# A minibinder interface with a large polyvalent protein-associated domain

A proline at the start of a helix, among lysines, an arginine and hydrophobic side chains, marks this site on the target, a large polyvalent protein-associated domain-containing protein from candidate-phyla bacteria. The binder has 89 residues, and each round modifies the working design, the best variant so far. All structures, and all gains, losses and ties, are computed rather than measured.

Target sequence: MPYKTKSAKFSGTSLKDAGKNARRIYNKVIVNTKRKPFVRSAYFKNEKIFFDYFWDHLKQKGPKARFKRLQFFEAAVELIKNSKAAPALDRRSDKNEILYRFEGIIKNSNEKFYVQIKENKKNGNKYFMSCFPDQ

Starting binder sequence: SPDFIVDVDEEDKAKLKAVFDKFEAARDAGDTEAAKRLYRELADLMDEVFFGVPPYFPSNGGYYYYDYYYENNPYLESNIEFLKALFAQ

The predicted pose of the binder on its target:
């Protein structure tokens, strides 16, 4: 059963405001005791989920694709921290990495979105890769 | 999908266009090293102008991600088209 978020999708149309909102959420919730920022996951029994891949990949995206990811950033962080609902395994998983796809629903609008987390099978480290709408 | 309007003032738009024109000239001339450098400058300026520099730690933005801005970037042509549309407004 998908996780229903209390957080809404970012409702503005300004690219700068979407960036400011994501930056505000990031600064509030990220434990930054070292160089690699993370949040702890409820599903993965309080394991660290690292955030650096998400930001690195956003920089290559165009403004429209980047805006869509930023719209769901707050809901994605809430999902990672609080959801115990089981993810699907992405078909692109292989011997070196596991790709998990978590499903979320924005409670107020009933919009479906996804959160993708990658696990390195050699060391078990997990990384937030992307979040995006169902459509 | 919802569409949005990029609200960029004329000063920032002029900054983007200045770097973009140099980038296109280098690319058209086949000067790949100049095009790579100018696109990185353009991508950094797009981050600043459009998004106010997102919260991240560049410690993992090493050599691989540097090259990925221009080479093997699936968003390159759509970014160019987006900028051309912005400058035509």

Initially, binder F4, F50, F51 and F82 gather around that proline, P63, while binder D44 and D47 form salt bridges with target K59 and R66, respectively.

## The amino terminus and helix 2

In round 1, F4L + D47G is evaluated for its effect on binding, and the prediction is unfavorable. Binder F4 originally rests against target L15, P63, K64 and F67, and binder D47 meets target K59 and R66. The variant cannot be placed reliably and is dropped. Lost aromatic surface, a lost salt bridge or a glycine-loosened helix could each contribute.

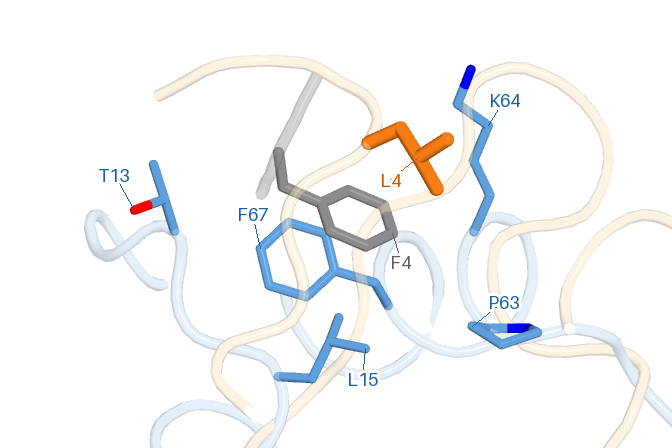
F4L on the earlier pose, with the old side chain gray, the new one orange and target T13, L15, P63, K64 and F67 blue. These views use one predicted model apiece and draw its polar contacts as dashes; a bond that most other predictions lack is treated as absent in the text.

Following S1K in round 2, the modelled complex is about equally stable. Neither serine nor lysine holds a lasting contact from the tip of the chain, so the added charge appears to find no partner. Serine stays.

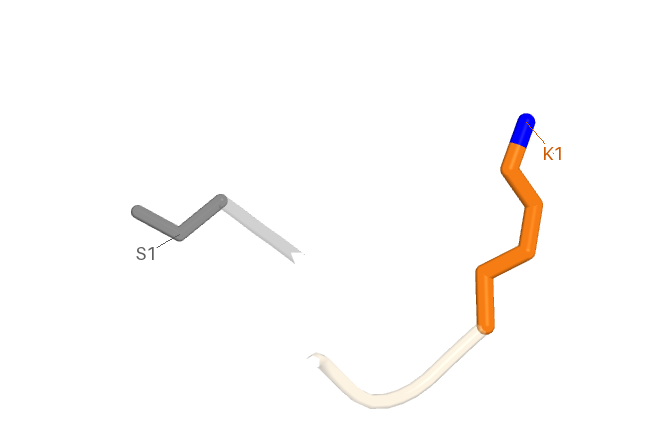
S1K, with the old binder laid onto the new pose and no target residue near enough to draw.

## The end of helix 2 and the following loop

The G52E + P55V variant of round 3, set against the working design, is a weaker predicted binder. Beforehand, the backbone of binder G52 hydrogen-bonds to target R23, and binder P55 lies against target W55. No dependable pose emerges afterward, and the pair is discarded. Glycine permits unusual backbone angles and proline restricts them, so either substitution might reshape the loop.

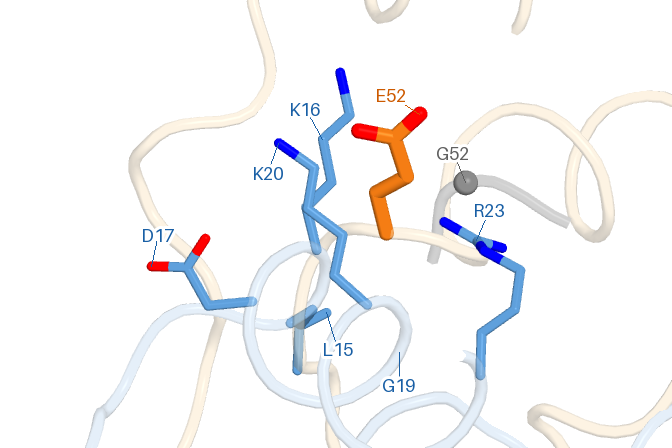
G52E on the earlier pose, near target K16, D17, K20 and R23.

Round 4 flags V53L as probably tighter in the model than the working design. Binder V53 offers a backbone hydrogen bond to target R23, whereas leucine settles against target G19. Binder F57 also leaves target P37. A glycine leaves a hollow on a helix surface, which the longer leucine plausibly fills. V53L is carried forward.

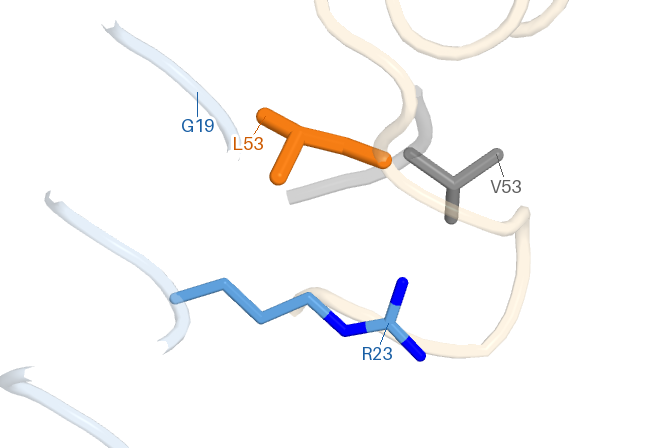
V53L beside target G19 and R23.

Round 5 modifies the binder through F50V, and its predicted affinity rises sharply. Valine gives up the ring's contact with target P63 but keeps the packing on target L15 and the backbone hydrogen bond with target K16. Elsewhere, binder D7 gains a backbone hydrogen bond to that lysine, binder A43 and D47 pack against target K59, and binder N79 loses its bond to target G62. The smaller side chain may let helix 2 seat more closely. F50V joins the working design.

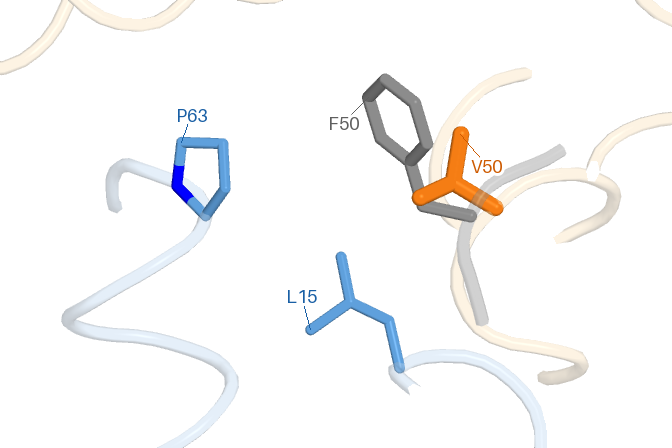
F50V beside target L15 and P63.

P55W is evaluated in round 6, and the computed call is strongly unfavorable. Binder P55 by now has no persistent contact, yet the tryptophan variant yields no trustworthy pose. Proline may support the loop's shape, or the bulky indole may not fit, and P55 remains.

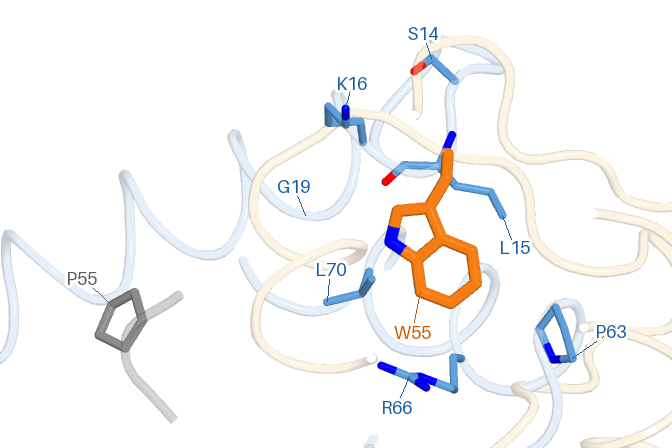
P55W on the earlier pose, near target L15, G19, P63, R66 and L70.

## Helix 4 and the neighboring helices

Following Y75D in round 7, the complex is predicted to be about as stable as before. Binder Y75 covers target K61, G62 and A65. Aspartate keeps the first two and hydrogen-bonds to the G62 backbone, while binder A43 slips off target K59. The new bond may offset the lost packing, but tyrosine is retained.

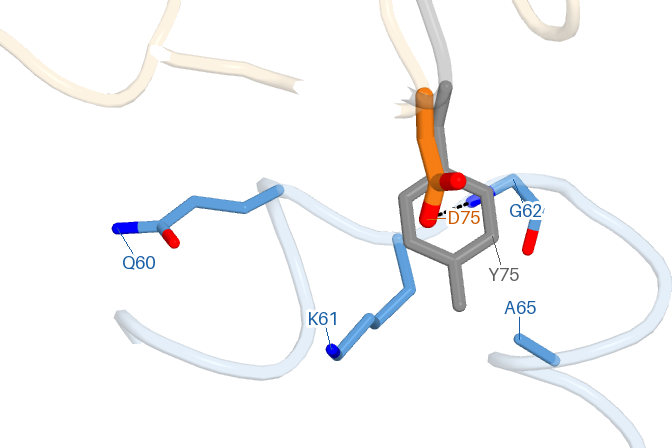
Y75D beside target Q60, K61, G62 and A65.

The V49L variant of round 8 is computed to bind about as well as the working design and is not adopted. Either residue reaches target K16 through a backbone hydrogen bond, which presumably depends little on the side chain.

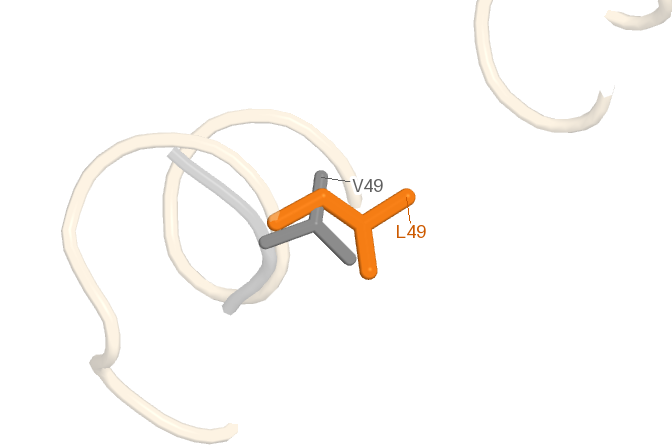
V49L, with no target residue close enough to draw.

Round 9 flags Y63G as probably indistinguishable from the working design in predicted binding. Binder Y63, in helix 3, only grazes target D56, and glycine makes no lasting contact. The ring seems to add little to the interface, although it stays.

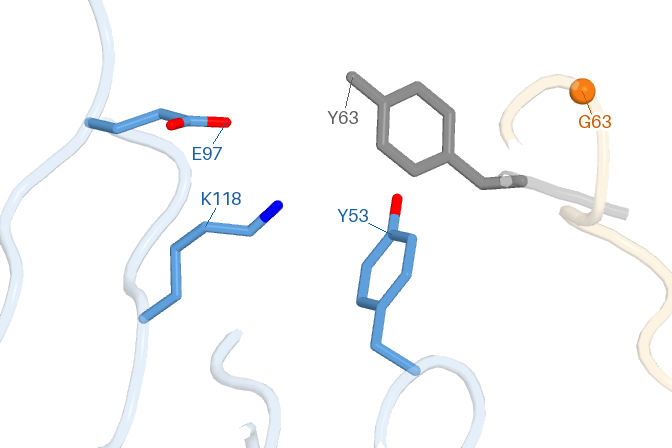
Y63G with target Y53, E97 and K118.

It is through F82Y that round 10 alters the binder, and its expected affinity falls steeply. Binder F82 touches target L15 and P63, but tyrosine keeps only the proline. Binder I5 also loses its packing on target T13 and its backbone hydrogen bonds with target T13 and L15, although binder Y65 and N73 gain contacts with target Y53 and Q60, respectively. The hydroxyl may be poorly accommodated in this nonpolar patch, disturbing the nearby backbone pairing. Phenylalanine is kept.

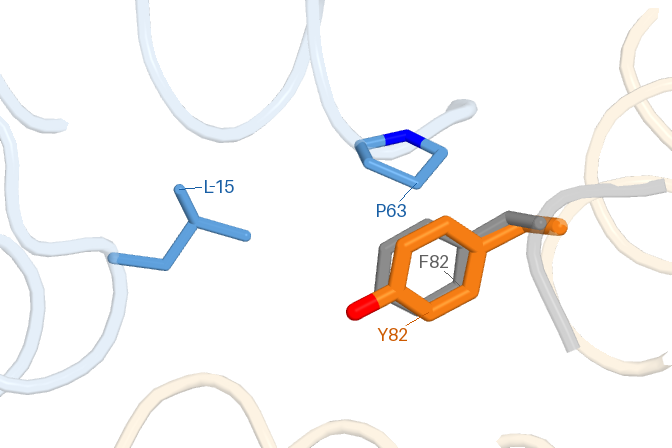
F82Y beside target L15 and P63.

Round 11 evaluates Y75L, and the predicted effect on binding is unfavorable. Leucine contacts target Q60 and K61, abandoning G62 and A65. Binder A43 and D44 lose their hold on target K59, and binder D7 trades its bond to target K16 for one to S14, close to the like charge of target D17. Since aspartate is tolerated here, contact with target G62 may matter more than hydrophobicity. The substitution is set aside.

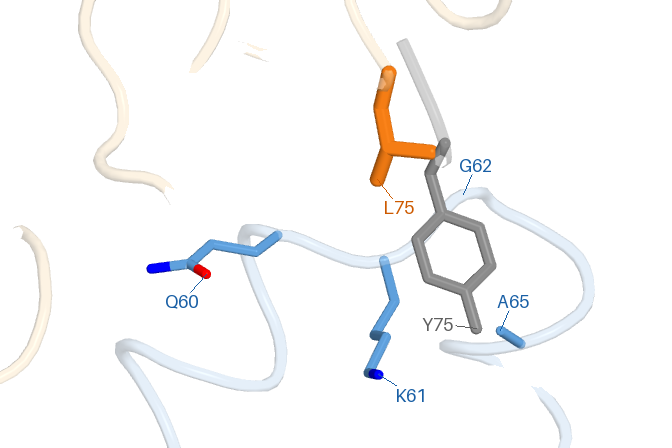
Y75L beside target Q60, K61, G62 and A65.

## Helix 2 and the loop toward helix 3

Following A43Y in round 12, the modelled complex is less stable. Binder A43 simply rests on target K59, whereas tyrosine packs against target K59 and R66 and hydrogen-bonds to R66 and the backbones of K59 and K61. These richer contacts do not explain the decline, and alanine stays.

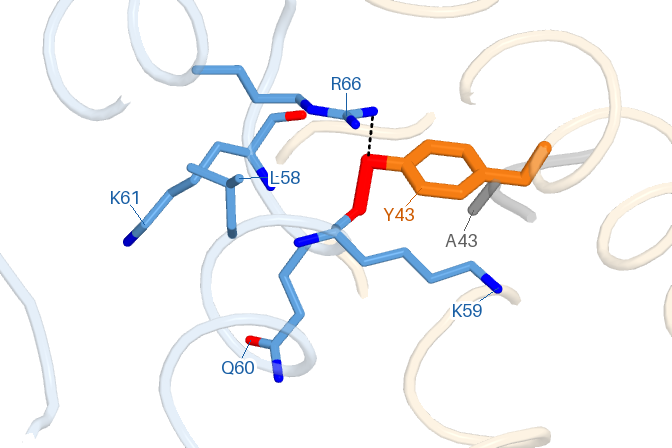
A43Y among target K59, K61 and R66.

The F57M variant of round 13 is, by prediction, roughly equivalent to the working design. Binder F57 leans on target Y26, while methionine merely brushes target D56, suggesting that the aromatic contact is dispensable. The working design is unchanged.

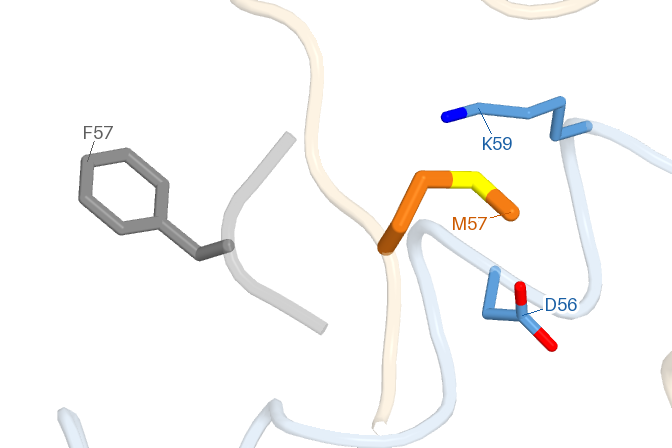
F57M near target D56 and K59, with the old binder laid onto the new pose.

Round 14 flags D47N + F57P as probably tighter in the computed complex. Asparagine still packs against target K59 but replaces the salt bridge to target R66 with a hydrogen bond. Proline leaves target Y26 and only skims target D52. Binder A43 gains a backbone hydrogen bond to target R66, binder M46 packs on that arginine, and binder L53 reaches target L70. The neutral amide may let the arginine settle differently, or proline may stiffen the loop. Neither effect is isolated, and both substitutions are carried forward.

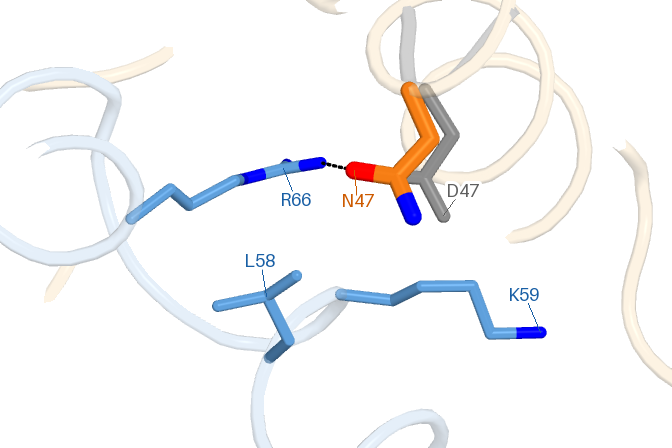
D47N beside target L58, K59 and R66.

## The charged rim and the hydrophobic center

Round 15 modifies the binder through G52Q + Y65S, and its predicted affinity holds steady. Glutamine turns glancing contacts into packing on target K16 and K20 and a backbone hydrogen bond to target R23, while serine forfeits the tyrosine's contacts with target H57 and Q60. Binder D7 and R40 gain salt bridges to target K16 and D56, respectively, but binder A43, V49 and S59 lose contacts. Gains and losses may cancel, and neither substitution is kept.

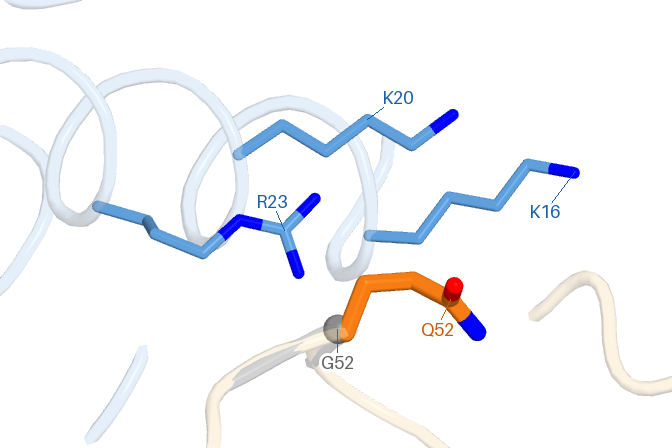
G52Q beside target K16, K20 and R23.

P57K + Y75R is evaluated in round 16, and the prediction is strongly unfavorable. Binder K57 loses the proline's faint contact with target D52. Binder R75 leaves target G62 and A65 and sits against the like charge of target K61, while binder A43 and M46 lose contacts at target K59 and R66. Repulsion is a plausible cause, though removing the proline may contribute. The pair is rejected.

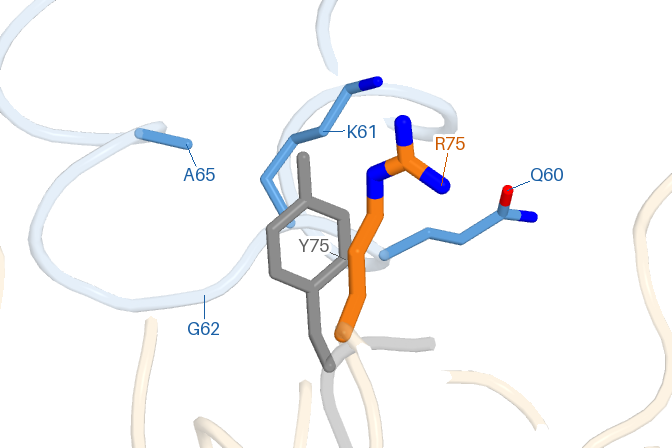
Y75R beside target Q60, K61, G62 and A65.

Following F51S in round 17, the modelled complex is far less stable. Binder F51 spans target L15, P63, R66 and L70, whereas serine only hydrogen-bonds to the arginine. Binder A43 and M46 again disengage, and new packing by binder F4 and Y68 does not compensate. Removing the ring probably leaves a cavity in the hydrophobic center, so F51 stays.

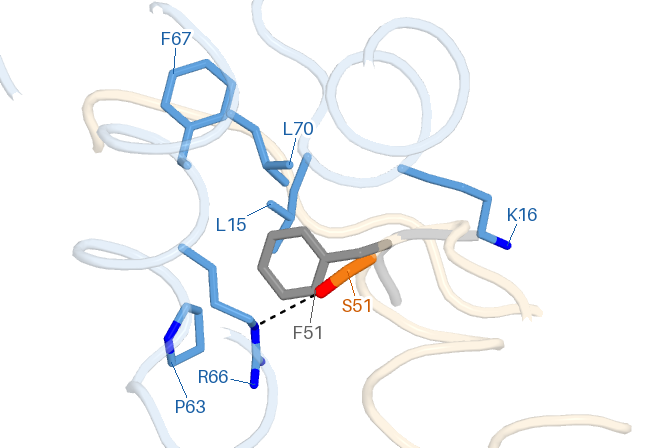
F51S among target L15, P63, R66 and L70.

## The assembled interface

The best design is that of round 14, which carries D47N + F50V + V53L + F57P. It has a confidently modelled interface and is predicted to bind far better than the start.

Final binder sequence: SPDFIVDVDEEDKAKLKAVFDKFEAARDAGDTEAAKRLYRELADLMNEVVFGLPPYPPSNGGYYYYDYYYENNPYLESNIEFLKALFAQ

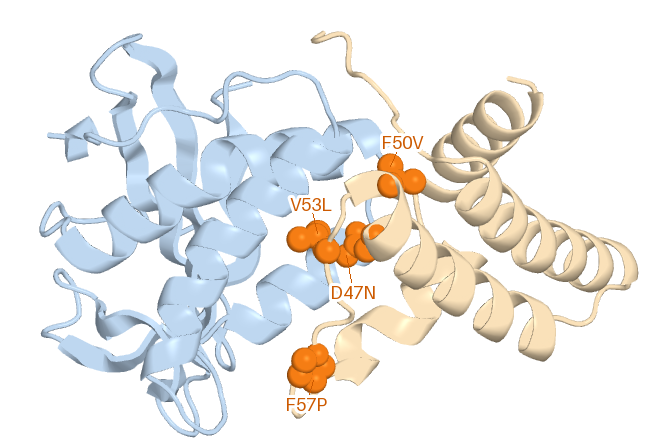
The final complex, with the target pale blue, the binder pale orange and side chains that differ from the start as orange spheres.

The predictions favor a closely fitted nonpolar cover for target L15, P63 and L70: phenylalanine at binder positions 51 and 82, the smaller valine at 50, and leucine at 53 reaching toward target G19. Binder F4 and the backbone pairing of binder I5 border this patch. Near target K59 and R66, they favor a small residue at binder position 43, and asparagine at 47 is supported only together with proline at 57. Binder position 75 suits tyrosine or aspartate, both of which contact target G62, while positions 1, 49 and 63 tolerate the substitutions tried.

The same predictions argue against serine at binder position 51, a hydroxyl on the ring at 82, tyrosine at 43, leucine at 75 and replacement of P55. Less certainly, they also disfavor positive charge beside target K61.